Shaping a minibinder against a flavin reductase domain protein

The target is an FMN-binding flavin reductase domain protein from Caldalkalibacillus, and the sequence used here may be a single domain of it. The binding site consists mostly of loops, with short stretches of strand and helix, and mixes nonpolar side chains with charged ones and exposed backbone.

Target sequence: MFYQTKELSGKECYQLLNSLVTPRPIAWVSSLSADGVVNLAPHSYFTVVCTYPPMIGFSAGGPKDTPRNIQATKEFVVNVVTEELTERMNLTAVEFPPEVSELEEVGLTAEPSRFVRVPRVKESPMHMECRLVDIHEYGPRPAYFIIGEVLAFHIDPQVTRNGKVDPALLKAVGRMGGAYYTRTTDYFELPRVSYEEYQQHHKHKRS

The starting design is a helical minibinder of 68 residues: DELAEYVVEAFRLIAERMGEDAAEVVARARSLTPDELAYFARQIRELADNEPGRRFLLRLLRTFTRGR

Computed backbone of the complex, before any changes:
Amino acid sequence: MFYQTKELSGKECYQLLNSLVTPRPIAWVSSLSADGVVNLAPHSYFTVVCTYPPMIGFSAGGPKDTPRNIQATKEFVVNVVTEELTERMNLTAVEFPPEVSELEEVGLTAEPSRFVRVPRVKESPMHMECRLVDIHEYGPRPAYFIIGEVLAFHIDPQVTRNGKVDPALLKAVGRMGGAYYTRTTDYFELPRVSYEEYQQHHKHKRS
Amino acid sequence: DELAEYVVEAFRLIAERMGEDAAEVVARARSLTPDELAYFARQIRELADNEPGRRFLLRLLRTFTRGR
Repeated sequence: MFYQTKELSGKECYQLLNSLVTPRPIAWVSSLSADGVVNLAPHSYFTVVCTYPPMIGFSAGGPKDTPRNIQATKEFVVNVVTEELTERMNLTAVEFPPEVSELEEVGLTAEPSRFVRVPRVKESPMHMECRLVDIHEYGPRPAYFIIGEVLAFHIDPQVTRNGKVDPALLKAVGRMGGAYYTRTTDYFELPRVSYEEYQQHHKHKRS
Repeated sequence: DELAEYVVEAFRLIAERMGEDAAEVVARARSLTPDELAYFARQIRELADNEPGRRFLLRLLRTFTRGR
């Protein structure tokens, strides 16, 4: 099938984007309002931007609490979503009034951060404390693309093996098209081959 | 200890100044864990000097102590 963007509705573009950009990591972002209300919402348009200094980026749609709070405070926390947390995370996507904390409403526990004022979700095994680097508007609704520098990483030892995060212990979830999620516990290893290693294989095969 | 006494007394004064129930606020502050005490001590130092900052601190205290 072939589709030209100018012949598509916004809904068709949304459906195609979410089908082709798959699987997606989820940024479950906590932020603080000026009144001290802890906002918590999931964002599945999320990626690493660069590794040093460590930076991540995510998209947030419309005039909502998350981009407003981050613009004002310059701080946020990314909480990792696990299989166990998925139902409560999904509930935090509901549009609550700005005076209502999603964290409180869905029965999650605030845990203090070390560098930012924004609390972490205690039930999440991994967190990134972030400072705002940049925020840009795109499109007519708008979408905000938010880039943060990671000031600190929190990793629960219970999701590690030999001092490293173990995907089978973590059980992070990813987002897919429609209302689908994927588990990340069915995975495989494929080591990279250097060009020199590749050439050695070709050299041996030619002999 | 000294950090807990500092944070509890600071919240008592904040509650009185904001016209809040000081006994209720002190009870919440006494329930704070050591990590929470360290966190709030930092926030109090930066935010307690004006009414918006004091309001922010009281709201945040309620979040951390919900269900205690």

The binder meets the site with its third and fourth helices. Helix 3 lies along the target loop from Pro112 to Arg117, while helix 4 reaches from the target's Ala34, Asp35 and Gly36 past Pro119 to Glu104. All structures here are predicted, and every outcome comes from comparing computed interfaces, with nothing measured. Each mutant is made from the working design, the best so far, and replaces it only by ranking better.

The first mutation is L60E, in helix 4, where the binder's Leu60 only grazes the target's Leu32, Gly36, Val38 and Pro119. The mutant ranks far worse and cannot be placed on the target with confidence. These neighbours are largely nonpolar, so a carboxylate here would probably shed water without finding a partner.

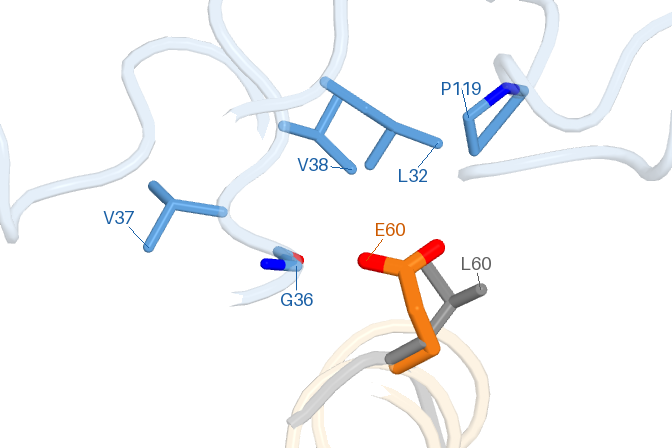
L60E laid onto the earlier pose, with the old side chain in gray, the new one in orange and the target's Leu32, Gly36, Val37, Val38 and Pro119 in blue. In every panel, a dashed line is a polar contact in that particular model; the text goes by what most predictions agree on, which may be fewer bonds.

F64W enlarges the binder's Phe64, which rests against the target's Ala110, Glu111, Pro112 and Pro119. This mutant also ranks far worse. No reliable bound arrangement emerges, and a likely explanation is that the indole does not fit a space that accepts a phenyl ring.

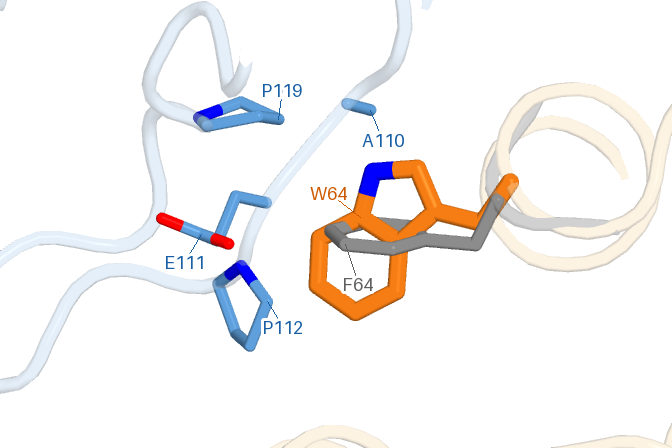
F64W laid onto the earlier pose, beside the target's Ala110, Glu111, Pro112 and Pro119.

R59H replaces a helix 4 arginine that lies over the target's Gly36 and Val37 and forms a salt bridge with Glu104. The result ranks far worse. His59 keeps the packing and hydrogen-bonds to the backbone of the target's Asp35, but the bridge is gone and the binder's Thr63 no longer packs against Glu104. A looser hold on that glutamate may contribute.

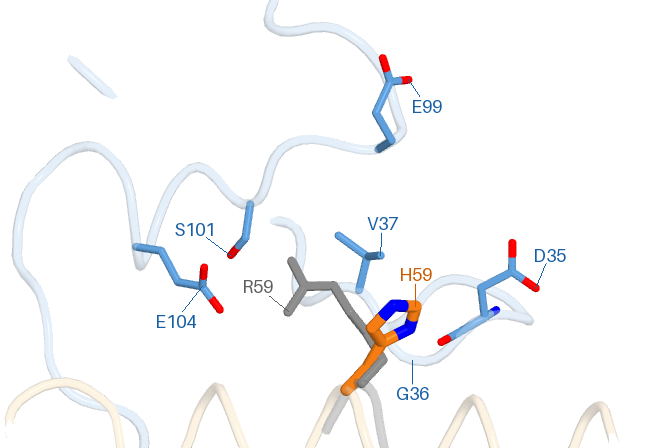
R59H with the target's Asp35, Gly36, Val37 and Glu104.

F11M/R59N changes the same arginine together with Phe11, a helix 1 residue with no lasting target contact. The pair ranks about the same as the working design and is not kept. Met11 stays off the interface, while Asn59 touches the target's Gly36 and bonds to the Asp35 backbone. The binder's Phe56, Leu60 and Thr63 gain packing against the target's Arg117, Leu32 and Val38, respectively. Positions 59 and 63 both lose their hold on Glu104, so that loss alone cannot explain the histidine result. The new packing may compensate here, although the two mutations cannot be separated.

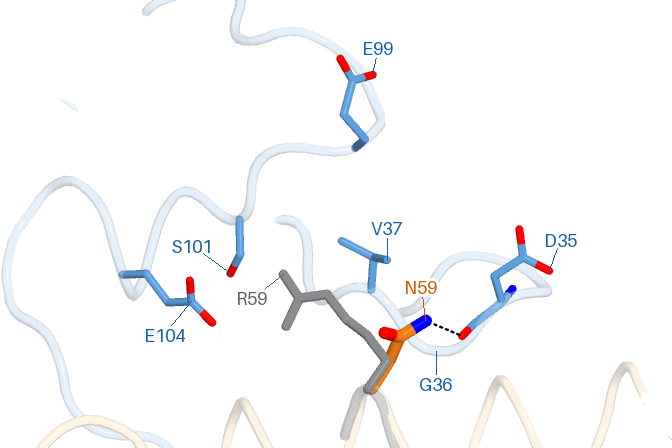
R59N with the target's Asp35, Gly36, Val37 and Glu104.

In helix 3, L47Q puts an amide in place of a leucine that leans on the target's Arg117. The mutant ranks better and becomes the working design. Gln47 only brushes Arg117, which also loses its hydrogen bond to the binder's Gln43 and its salt bridge to Glu46, and the binder's Phe56 leaves the target's Ala34. These losses do not explain the gain, though a polar residue may be more comfortable beside the charged arginine.

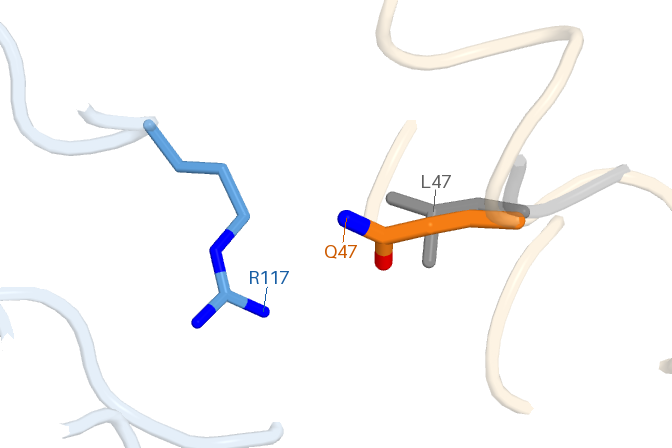
L47Q next to the target's Arg117.

Y39F removes the hydroxyl from the binder's Tyr39, which packs against the target's Pro112 and Arg117 and hydrogen-bonds to the Arg117 backbone. It ranks worse. Phe39 preserves the packing, and a salt bridge appears between the binder's Arg55 and the target's Asp35, leaving the missing backbone bond as the likeliest cause.

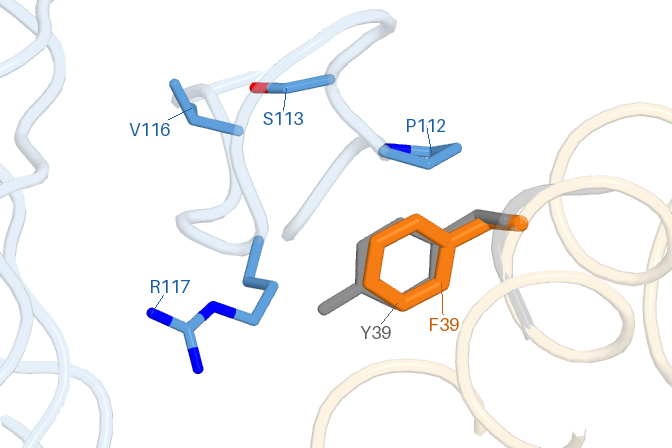
Y39F with the target's Pro112, Ser113, Val116 and Arg117.

E36Y/F64L alters two binder residues that meet the target's Pro112: Glu36 in helix 3, and Phe64, which also touches Ala110, Glu111 and Pro119. Together the mutations rank far worse, and the position of the binder becomes uncertain. Leucine may underfill the phenylalanine's space, or tyrosine may crowd the proline, but neither can be blamed alone.

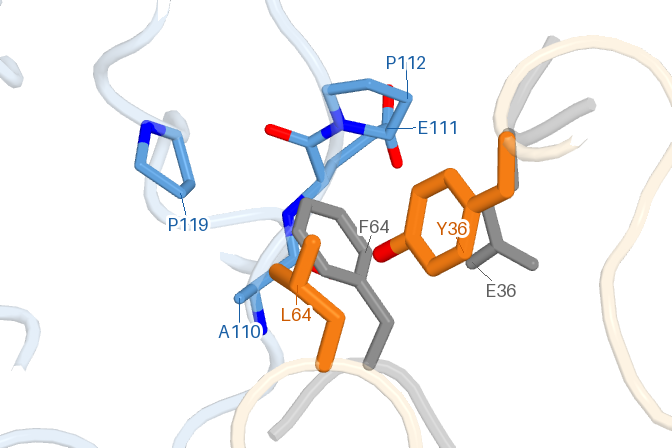
E36Y/F64L with the target's Ala110, Glu111, Pro112 and Pro119.

P52Q/F56M changes two residues of helix 4. Pro52 has no persistent target contact, and Phe56 now sits against the target's Leu32 and Gly36. This mutant ranks better, and both mutations are carried forward. Gln52 reaches the target's Ala34, Met56 lies against Asp35 and Gly36, and the binder's Leu60 settles onto Leu32. The gain could come from this closer fit or from freeing the helix of a proline, and the pair does not show which mutation matters.

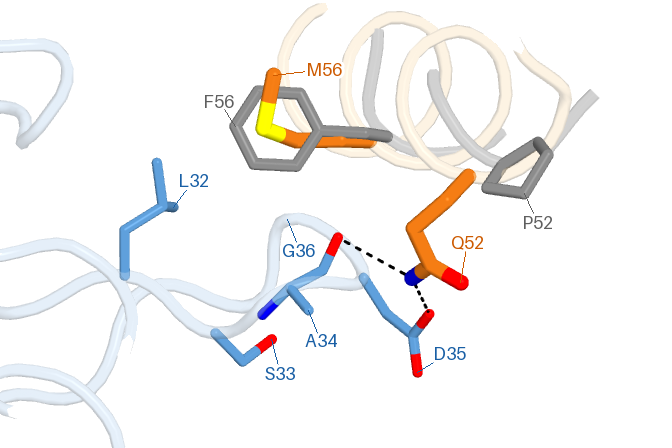
P52Q/F56M alongside the target segment from Leu32 to Gly36.

E36M exchanges the binder's Glu36, in contact with the target's Pro112, for an uncharged side chain of similar length. The mutant ranks worse. Met36 still touches Pro112, and the binder's Arg55 gains packing against the target's Asp35, so the contacts offer no explanation. The position may be exposed enough to prefer a charge.

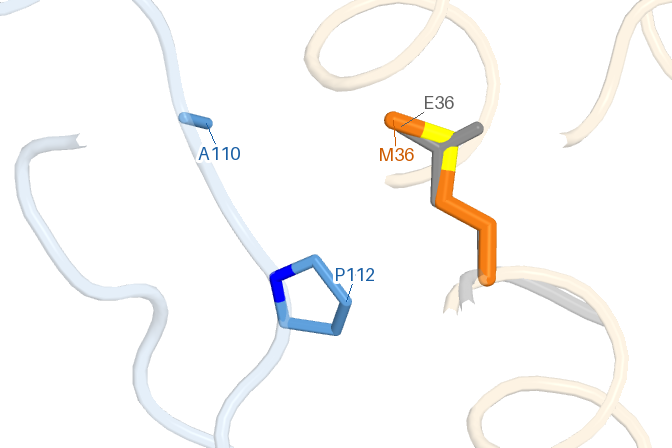
E36M near the target's Ala110 and Pro112.

I14V shortens a helix 1 isoleucine that makes no stable contact with the target. The ranking is essentially unchanged, and Ile14 stays. Valine is likewise absent from the interface, and the binder appears to tolerate the smaller side chain.

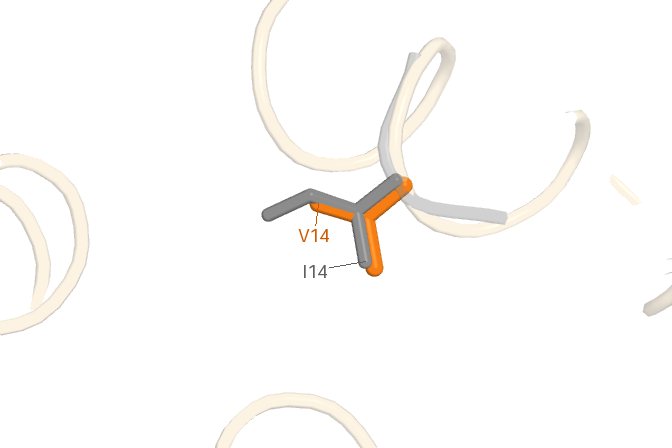
I14V, with no target residue near enough to be drawn.

L60F places an aromatic ring at the binder's Leu60, now packed against the target's Leu32. It ranks far worse, with no dependable model of the complex. Since glutamate fares similarly, the position seems to need both nonpolar character and roughly the size and shape of leucine.

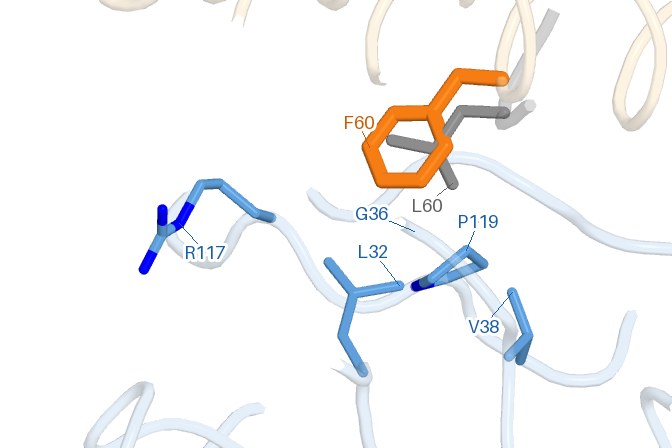
L60F among the target's Leu32, Gly36, Val38, Arg117 and Pro119.

Q43L replaces a helix 3 glutamine that lies against the target's Arg117. The mutant ranks better, and Leu43 joins the working design. Leucine keeps the Arg117 contact, while the neighbouring binder residue Arg42 gains packing against the target's Phe115 and hydrogen bonds to the backbone of Phe115 and Val116. Leucine plausibly suits the aliphatic stem of Arg117 and seats the helix so that Arg42 can reach the loop's carbonyls.

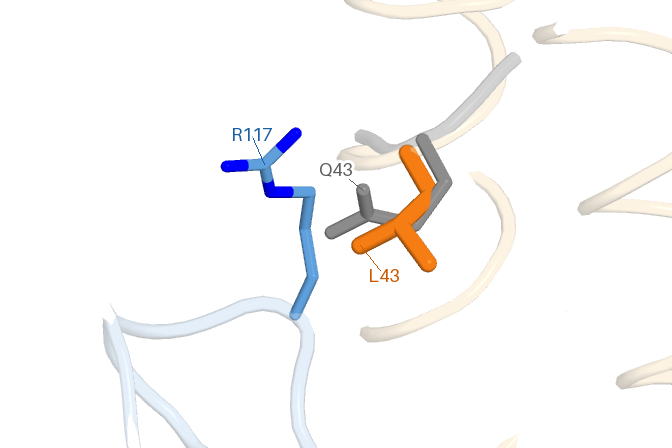
Q43L next to the target's Arg117.

With Q52Y, a ring replaces the binder's Gln52, which touches the target's Ala34. The change ranks worse. Despite its size, Tyr52 makes only glancing contact with Ala34, suggesting that the ring finds no useful surface at this edge of the site.

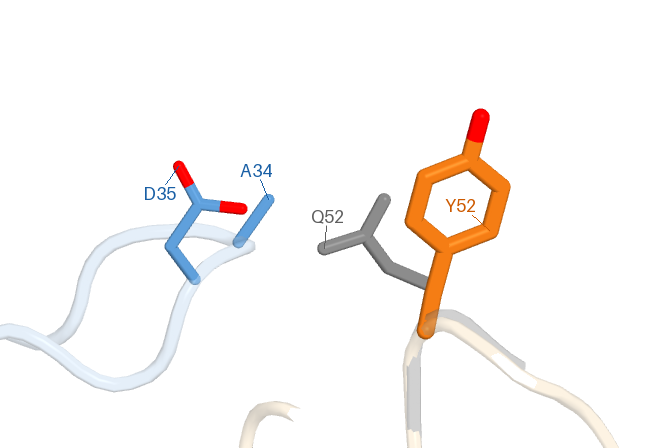
Q52Y near the target's Ala34 and Asp35.

M56H substitutes the binder's Met56, which in the current model rests on the target's Leu32 and Gly36. This mutant ranks worse too. His56 retains Gly36 but loses Leu32, and the binder's Gln52 parts from the target's Ala34. A polar imidazole is probably a poorer partner for leucine than methionine is.

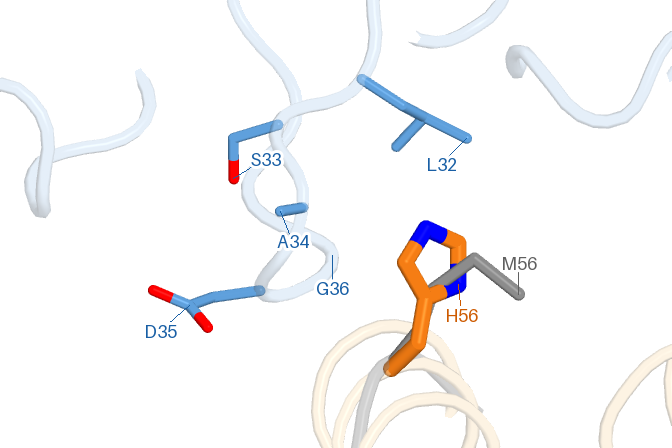
M56H alongside the target segment from Leu32 to Gly36.

Y39T/R66L changes the binder's Tyr39, which engages the target's Pro112 and Arg117, and Arg66, a loop residue lying against the target's Glu104. The combination ranks far worse. Leu66 still touches Glu104, but Thr39 keeps only Pro112, and the binder's Arg42 loses its contacts with the target's Phe115 and Val116. A little new packing along helix 4 does not make up for this. The damage along helix 3 and the earlier Y39F result point toward the missing tyrosine, though R66L may share the cost.

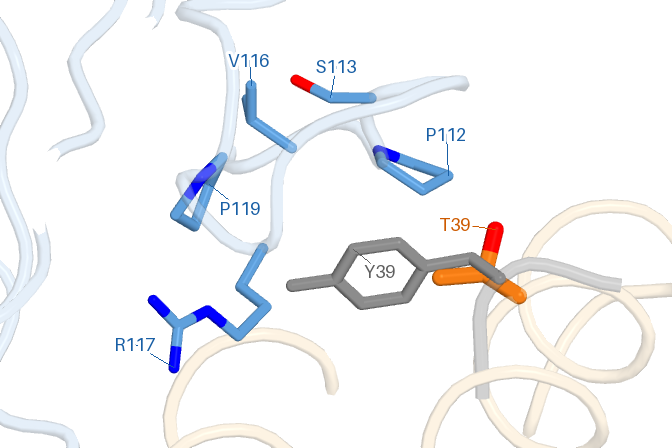
Y39T with the target's Pro112, Ser113, Val116, Arg117 and Pro119.

Q52S trims the binder's Gln52, the partner of the target's Ala34, to a small polar residue. It ranks about level with the working design, which keeps glutamine. Ser52 scarcely reaches Ala34, much like tyrosine, so that contact seems dispensable. The tyrosine penalty more likely reflects its bulk or aromatic character.

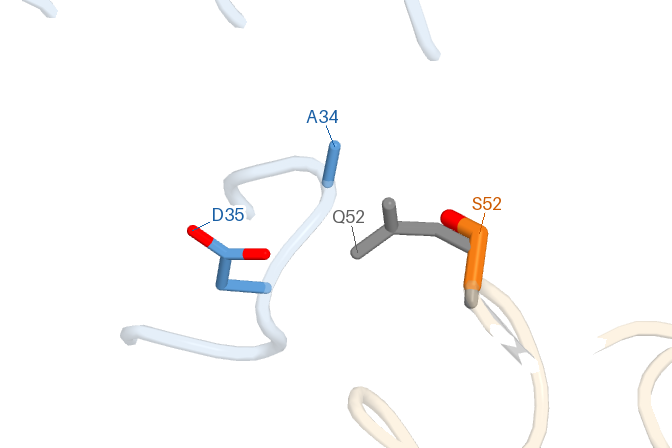
Q52S near the target's Ala34 and Asp35.

T63N alters the helix 4 threonine that both packs against and hydrogen-bonds to the target's Glu104. The mutant ranks far worse. Asn63 keeps both interactions, but the binder's Arg59 loses its salt bridge to Glu104 and picks up the target's Val37. Because F11M/R59N tolerates losing that bridge, the contacts do not fully account for so large a fall. Threonine's compact, branched shape may matter in itself.

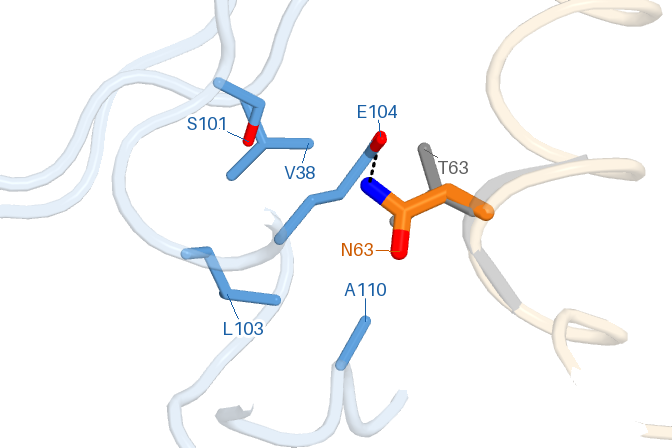
T63N with the target's Val38, Ser101, Leu103, Glu104 and Ala110.

M56F restores the original phenylalanine where the binder's Met56 meets the target's Leu32 and Gly36. The two versions rank about the same, and methionine remains. Phe56 touches Leu32, Asp35 and Gly36, so either nonpolar side chain seems adequate. This suggests that the gain from P52Q/F56M owes more to replacing proline, although the comparison is now made with Leu43 present.

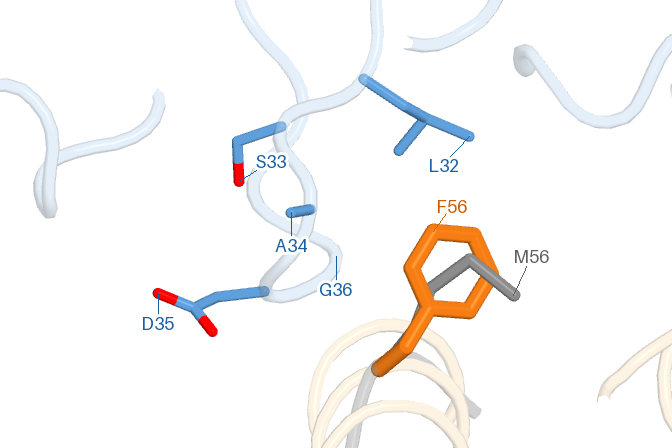
M56F alongside the target segment from Leu32 to Gly36.

The best design overall carries Q43L/L47Q/P52Q/F56M. It ranks far better than the starting design, and its interface is predicted with confidence.

Final sequence: DELAEYVVEAFRLIAERMGEDAAEVVARARSLTPDELAYFARLIREQADNEQGRRMLLRLLRTFTRGR

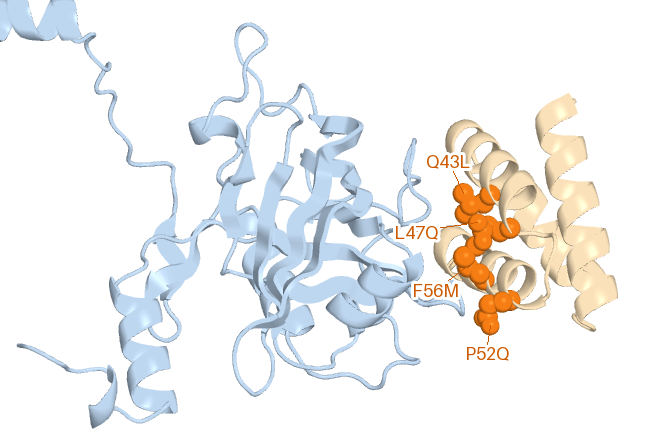
The final complex, with the target in pale blue, the binder in pale orange and the side chains that differ from the start as orange spheres.

Along the target loop from Pro112 to Arg117, the predictions favor a binder that combines packing with hydrogen bonds to the backbone. On helix 3 this means tyrosine at position 39, for its hydroxyl as well as its ring, and arginine at 42, which in the final model bonds to the target backbone from Ser113 to Val116. Beside the target's Arg117, leucine is preferred to glutamine at binder position 43, but the reverse holds at 47, and a salt bridge to this arginine appears unnecessary. Glutamate is preferred to methionine at 36.

On helix 4, the predictions favor closely fitted nonpolar side chains: leucine at 60 against the target's Leu32 and Pro119, phenylalanine at 64 against Ala110 to Pro112 and Pro119, and methionine or phenylalanine at 56. The target's Glu104 is best met by the binder's Thr63 together with Arg59, although asparagine at 59 is tolerated alongside F11M. Position 52 accepts glutamine or serine. The changes to avoid for predicted binding are added bulk at 60 or 64, a negative charge at 60, histidine at 56 or 59, asparagine at 63, tyrosine and probably proline at 52, and loss of the tyrosine at 39.